A binder for this site on the UPF0250 protein MCA0107, from Methylococcus, faces a mixed chemical problem. The target's strands present oily and aromatic side chains alongside charged ones, with a glycine-rich loop at one edge. Covering such a surface means excluding water from the nonpolar parts without stranding the polar groups. All structures and outcomes here came from computational prediction, and none was measured experimentally.

Target sequence: MSLDALLEFPCEFPIKVFGPAEGDFAASVEAAVRLAAPELEELGVAVRASGGGRFVAVTVTFIASSQAQIEAIYQRIGTLPGVLMVL

Starting design, a 92-residue minibinder: MKKLKLKRKIPVKAEGPLSDEMLELLADSIAELVRGGYPGYEGLIIFIKNPDVIESAARKIEKLLEENPGIRVKSEILSPNELRLEVWREEQ

In silico complex, binder last:
């Protein structure tokens, strides 16, 4: 299976995590990324609320160094309470 | 660069309700990623817990994505609970 056009490392990589607009959800997502990839120096974090304010999309953006790093980050995020969807 | 693909290694299921509010946030988020040129959003599979709403959700997501200038979308219902989305930037 060829991935020639998919990812060349290092690359900028965004992950969007959807969850409740309450509590420390965005902070939990950021912490999960930091724990999964402590070697990251820069981590962009943006939060967008839904129109009714019930949900947020937390976007974390980092310079990915490998597929294994990305997978570790996705796996850690998947264990967080409240995660409704991940892109 | 016209289309990019992402291999997803970790299956993530959407377990929450797919209200109009969530669909709008999801569509906006997908459009943002595609517009930014990030790979892998051509072949997303969204799991929809209630099969009675999958056709309606597909139509809503397509409409919302098409409202974004230069964004194109195609959906395919793969099973009662699986919606595949292909989303890309239109070439000038």
């Amino acid at each position: 299976m060829s991935l020639d056009a998919l990812l060349e490392f290092p690359c900028e990589f965004p992950i969007k995590v959807f969850g409740p607009a309450e509590g420390d959800f965005a902070a939990s997502v950021e912490a999960a990324v930091r724990l999964a990839a402590p070697e990251l120096e820069e981590l962009g974090v943006a939060v967008r609320a839904s129109g009714g304010g019930r949900f947020v999309a937390v976007t974390v953006t980092f310079i990915a160094s490998s597929q294994a790093q990305i997978e570790a980050i996705y796996q850690r995020i998947g264990t967080l309470p409240g995660v409704l969807m991940v892109l | 660069m016209k289309k990019l693909k992402l291999k997803r290694k970790i299956p993530v299921k959407a377990e929450g309700p797919l209200s109009d509010e969530m669909l709008e946030l999801l569509a906006d988020s997908i459009a943002e990623l595609v517009r930014g040129g990030y790979p892998g959003y051509e072949g997303l599979i969204i799991f929809i817990k209630n099969p009675d709403v999958i056709e309606s959700a597909a139509r809503k997501i397509e409409k919302l994505l098409e409202e974004n200038p230069g964004i194109r979308v195609k959906s395919e219902i793969l099973s009662p609970n699986e919606l595949r989305l292909e989303v890309w930037r239109e070439e000038q």

The starting design laid its first helix across the target's strands, with further contacts from its own strands and loops. Each candidate was made from, and compared with, the best design so far, called the parent sequence.

## Candidate 1

Leu25Glu + Leu33Met ranked about level with the parent sequence and was not kept. The binder's helical Leu25 had touched target Phe18, Arg48, Ser50, Phe55, Val56 and Ala57. Glutamate retained Phe18, Phe55 and Ala57 and formed a salt bridge with Arg48. Further along the helix, Met33 kept target Pro14 and Lys16 but lost Leu87, and the pose shifted. The new charge pair may have offset the lost packing.

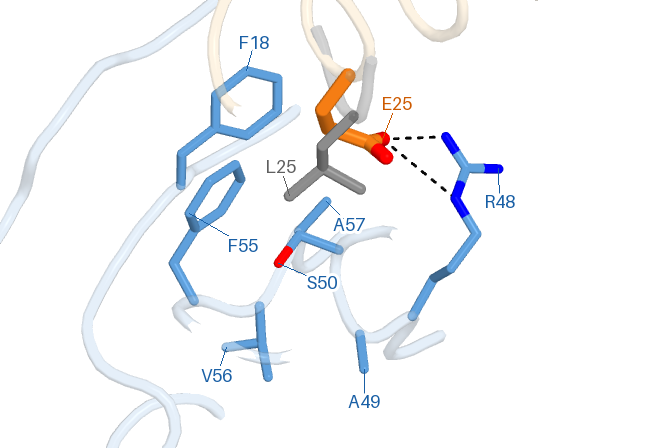
Leu25Glu near target Phe18, Arg48 and Phe55, with the old side chain gray, the new one orange and target residues blue. Here and below, any dashes link polar atoms that lie close in one sampled model; some don't hold up in repeat predictions, and the text doesn't count them.

## Candidate 2

Glu15Arg left predicted affinity essentially unchanged. The binder's loop glutamate had only grazed target Leu84, whereas arginine packed against it. Reversing the charge beside this nonpolar residue apparently mattered little, and the parent sequence stayed.

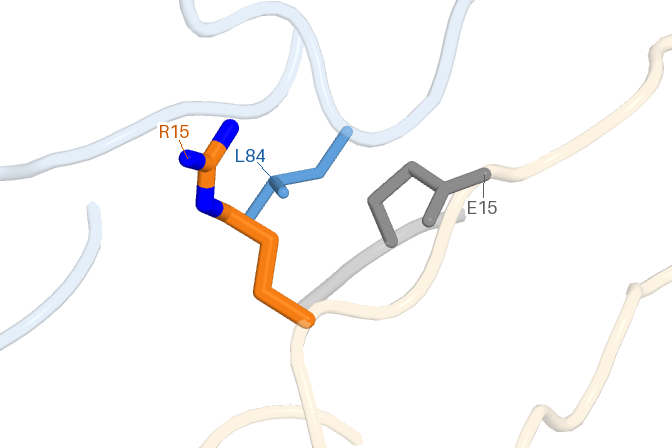
Glu15Arg beside target Leu84, with the old binder laid onto the new pose.

## Candidate 3

Lys9Phe + Ala14Val was a better predicted binder and became the parent sequence. Position 9, in the binder's first strand, made no lasting target contact either way. In the following loop, Ala14 had scarcely reached target Leu84 and Met85, but the larger valine packed on Met85. The pose shifted: binder Met22 also met Met85, Val12 traded target Val86 for Leu87, and Tyr38 lost its hydrogen bond to target Glu12. Fuller nonpolar packing around Met85 plausibly helped, although neither replacement was tested alone.

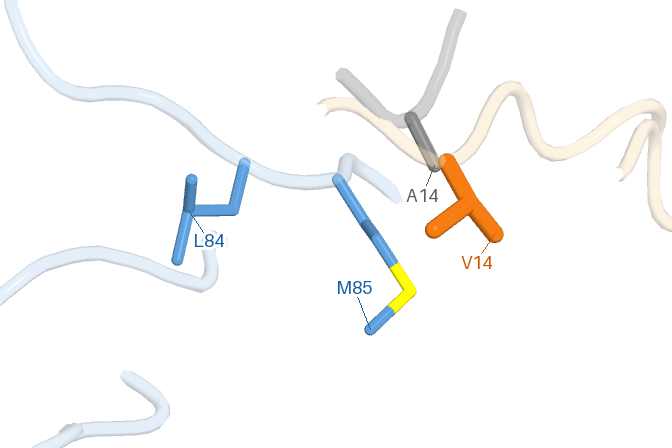
Ala14Val beside target Leu84 and Met85.

## Candidate 4

Arg35Ser ranked lower and was dropped. Neither side chain at this helical position held a contact with the target. Elsewhere, binder Glu15 stopped packing on target Leu84, but the contacts offered no clear explanation.

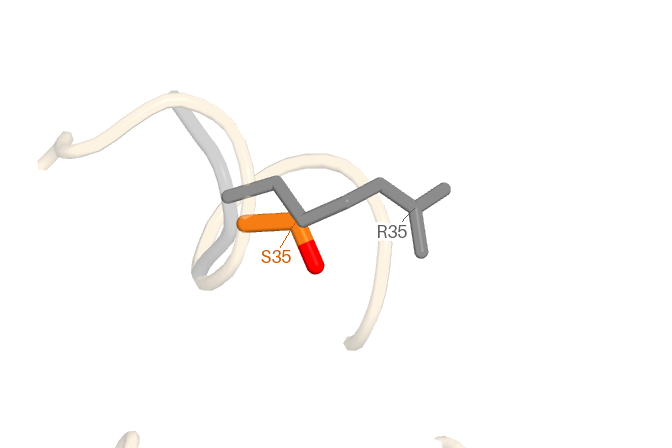
Ser35 and the arginine it replaced, with no target residue near enough to draw.

## Candidate 5

With Ser29Trp, predicted affinity fell steeply. The binder's small helical serine had rested against target Lys16 and Phe18, whereas the tryptophan design could not be placed with confidence. The bulky indole ring probably did not fit between helix and sheet. The parent sequence was retained.

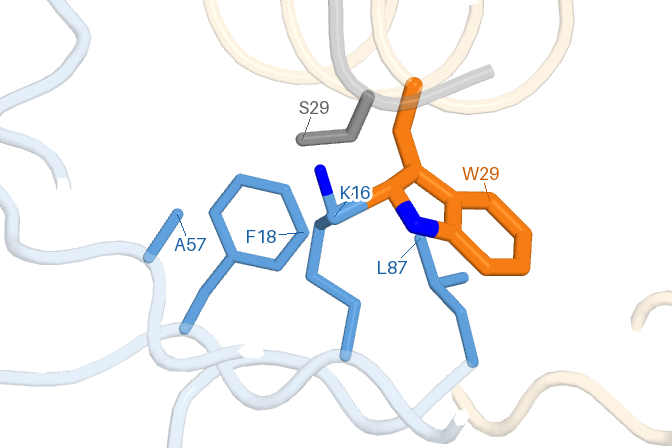
Ser29Trp with target Lys16, Phe18, Ala57 and Leu87.

## Candidate 6

Ser29Gly + Leu44Ala was predicted to bind more weakly and was discarded. Glycine gave up the serine's packing and only brushed target Lys16 and Leu87. In the binder's second strand, alanine hardly reached Leu87, which Leu44 had packed against. Binder Ile30 picked up Leu87, but Glu15 lost a backbone hydrogen bond to target Leu84. Either truncation could have loosened the fit, and glycine also tends to destabilize helices.

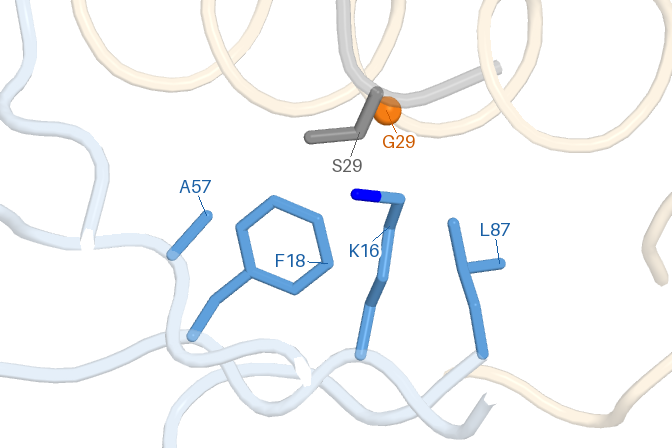
Ser29Gly with target Lys16, Phe18, Ala57 and Leu87.

## Candidate 7

Ser29Asp was a much poorer predicted binder and was not carried forward. Aspartate kept the serine's contacts with target Lys16 and Phe18, added Ala57, and formed salt bridges with Lys16 and Arg48. However, the pose shifted, and binder Glu15 lost both its packing and its backbone bond to target Leu84. Accommodating a larger, charged group beside Phe18 may have cost more than the salt bridges returned.

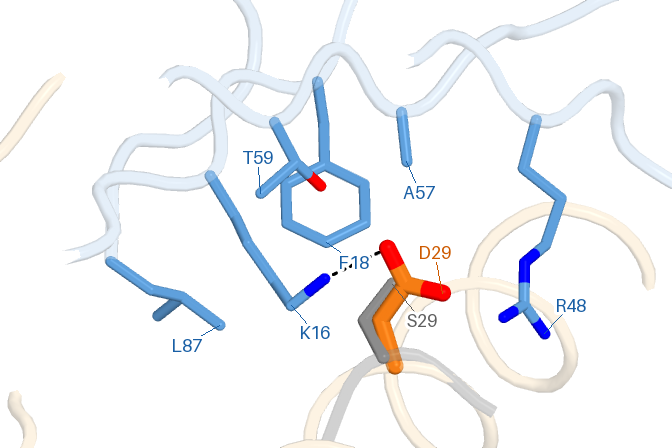
Ser29Asp among target Lys16, Phe18, Arg48 and Ala57.

## Candidate 8

Val14Ile + Met22Phe ranked about the same, so the parent sequence stood. The binder's Ile14 lost valine's contact with target Met85 and only skimmed Leu84. On the helix, Phe22 kept target Phe55 but exchanged Met85 for Phe18 and Leu84. In the shifted pose, binder Glu15 released Leu84, while Tyr38 and Tyr41 gained hydrogen bonds to target Glu12 and the Pro14 backbone, respectively. Gains and losses seemed to balance.

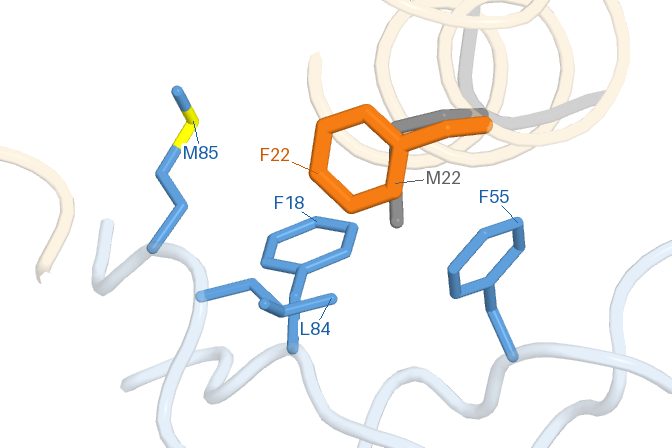
Met22Phe among target Phe18, Phe55, Leu84 and Met85.

## Candidate 9

Predicted affinity fell with Lys3Arg + Leu26Ala, and the pair was set aside. Binder loop position 3 had no steady target partner before or after. Helical Leu26 had spanned target Phe18, Met85 and Leu87, whereas alanine reached only Phe18. The pose moved and binder Val12 also lost Leu87. An underfilled hydrophobic patch was the likelier cause, though the two replacements were not separated.

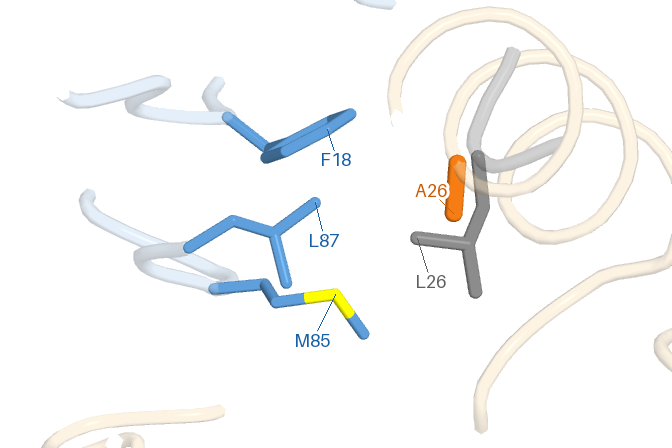
Leu26Ala facing target Phe18, Met85 and Leu87.

## Candidate 10

Ile46Leu was predicted to bind more tightly and became the parent sequence. Neither residue at this position in the binder's second strand made a persistent target contact, so the interface contacts did not explain the gain. Leucine's different branching may have suited the binder's internal packing.

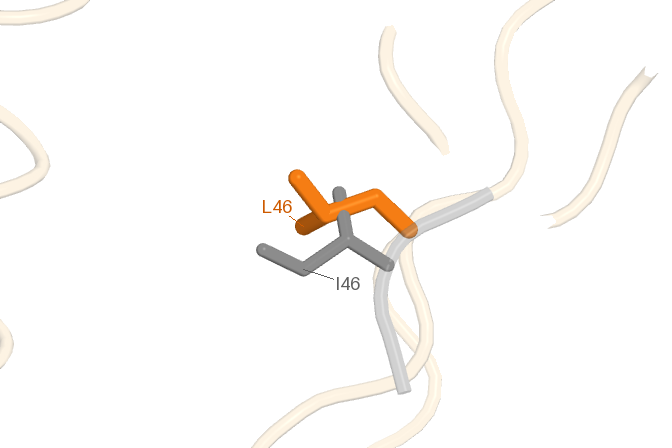
Ile46Leu, with no target residue near enough to draw.

## Candidate 11

Lys5Ile + Glu15Pro ranked below the parent sequence and was not kept. Binder loop position 5 had no stable target contact in either form. Glu15 had packed on target Leu84 and shared a backbone hydrogen bond with it, and proline did neither. Binder Val14 and Leu44 also lost target Met85 and Leu87, respectively. Proline restricts the backbone and lacks an amide hydrogen, which may explain why this pair fared poorly where arginine had been tolerated.

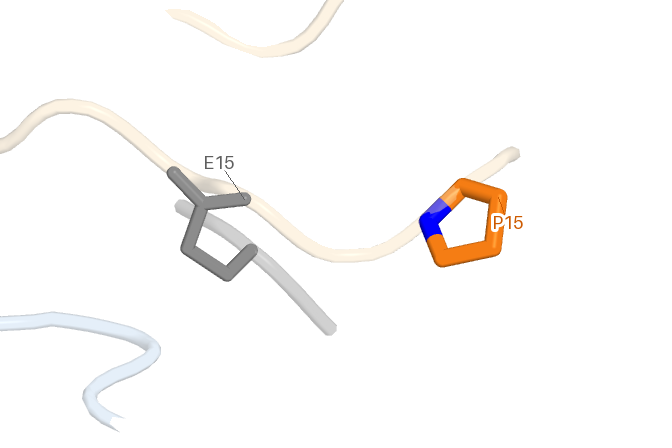
Glu15Pro, with the old binder laid onto the new pose and no target residue near enough to draw.

## Candidate 12

Glu21Ser + Ile30Leu was predicted to bind far more weakly and was dropped. The binder's helical Glu21 had hydrogen-bonded to target Ser50 and the backbone of Gly52, Gly53 and Arg54, formed a salt bridge with Arg54, and packed on Phe55. The short, uncharged serine kept only glancing contacts. Leu30, on the same helix, packed on target Leu87, which isoleucine had just brushed. Losing the carboxylate's network probably dominated, although it was not tested alone.

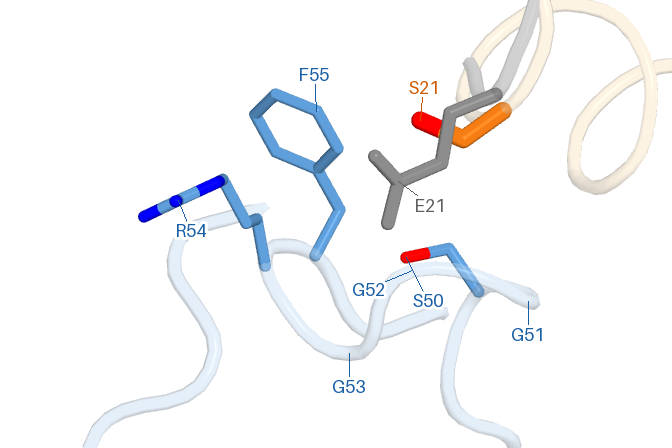
Glu21Ser beside the target segment from Ser50 to Phe55.

## Candidate 13

Ser29Gln + Gly40Ile ranked far lower, leaving the parent sequence in place. Glutamine kept the serine's contacts, added target Ala57 and hydrogen-bonded to Lys16. Binder loop residue 40 lost its faint contact with target Ala5. As the pose shifted, binder Ile10 and Val12 lost target Leu87, and Val14 lost Met85. Crowding at position 29 would fit the tryptophan and aspartate results, but replacing a flexible glycine could also have contributed.

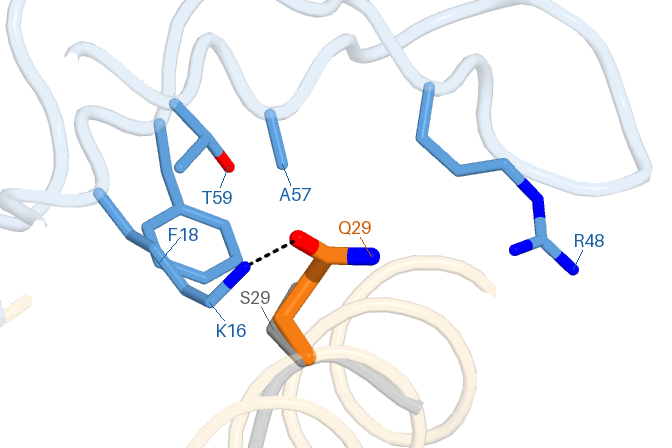
Ser29Gln among target Lys16, Phe18, Arg48 and Ala57.

## Candidate 14

Leu25Asn + Asp28Glu sharply lowered predicted affinity and was discarded. Of the binder leucine's broad contacts, asparagine retained only target Phe18 and Phe55. One helical turn away, Asp28 had formed a salt bridge with target Arg48, but the longer glutamate found no steady partner, and the pose shifted. Unlike the tolerated candidate containing Glu25, this one lost packing with neither position pairing with Arg48, which may account for the difference.

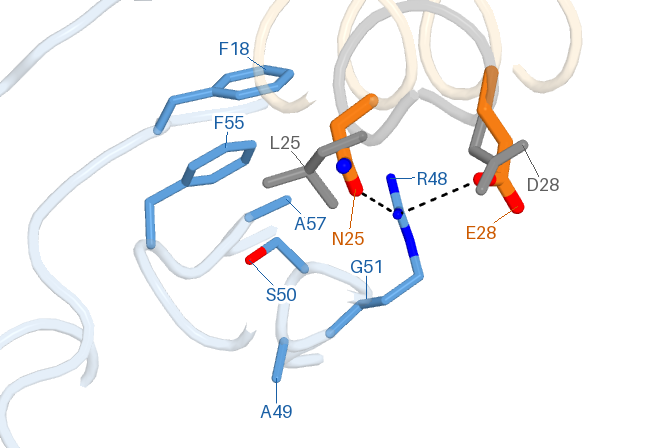
Leu25Asn + Asp28Glu near target Phe18, Arg48, Ser50 and Phe55.

## Candidate 15

Leu44Lys was a far poorer predicted binder and was not kept. The binder's strand leucine had packed on target Leu87, whereas lysine only grazed Leu87 and Tyr74. The pose shifted, and binder Ile10 lost Leu87 too. Together with the alanine candidate, this suggested a need for nonpolar bulk here, where a charge would be costly to bury.

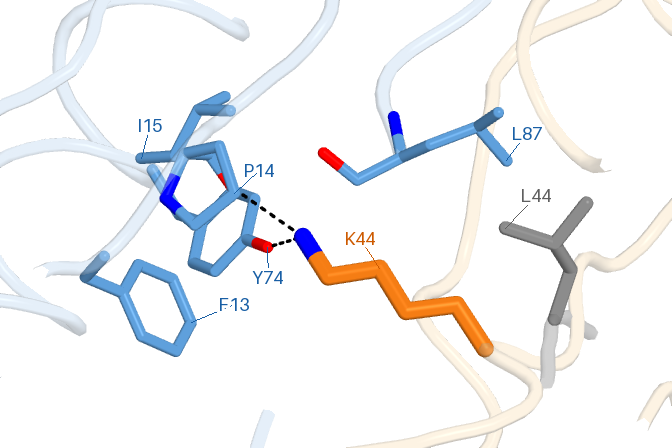
Leu44Lys near target Tyr74 and Leu87, with the old binder laid onto the new pose.

## Candidate 16

Met1Ser made no appreciable difference to the ranking, and the parent sequence remained. Neither residue at the binder's amino terminus engaged the target steadily, consistent with the neutral result.

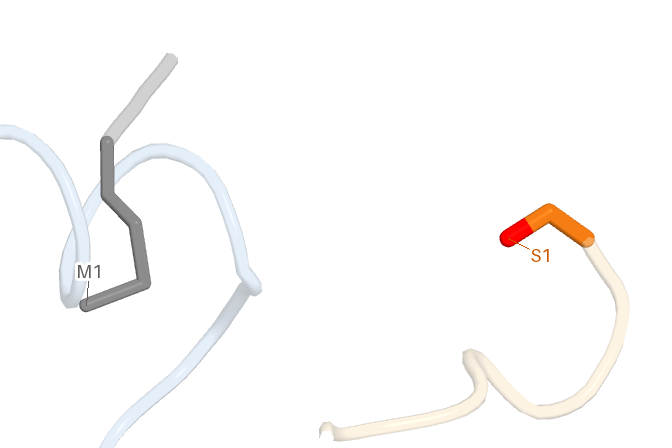
Met1Ser, with the old binder laid onto the new pose and no target residue near enough to draw.

## What the predictions favor

The best design was candidate 10, carrying Lys9Phe + Ala14Val + Ile46Leu. It ranked far higher than the starting design, and its interface was predicted with confidence.

Final sequence: MKKLKLKRFIPVKVEGPLSDEMLELLADSIAELVRGGYPGYEGLILFIKNPDVIESAARKIEKLLEENPGIRVKSEILSPNELRLEVWREEQ

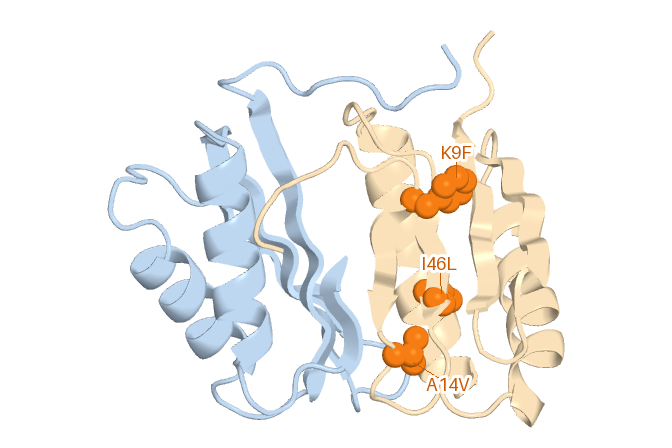
The final complex, with the target pale blue, the binder pale orange and side chains that differ from the start as orange spheres.

The predictions favored nonpolar cover for target Phe18, Phe55, Met85 and Leu87, supplied by binder Ile10, Val12, Val14, Met22, Leu25, Leu26, Leu33 and Leu44. Around it, they favored acidic side chains of suitable reach: binder Glu21 at the target's glycine-rich loop and Asp28 at Arg48, with the untested Glu32 pairing with Lys16. Binder position 15 appeared to need a backbone able to bond with target Leu84 more than a particular charge. Position 29 did best as a small, neutral serine, and leucine was preferred to isoleucine at 46 despite making no steady target contact.

Although several of these inferences rested on paired replacements, the predictions argued against bulk or charge at binder position 29, lysine at 44, proline at 15, and shortening the side chains at 21, 26 or 44. New salt bridges or hydrogen bonds were no guarantee of higher predicted affinity when the surrounding fit was disturbed.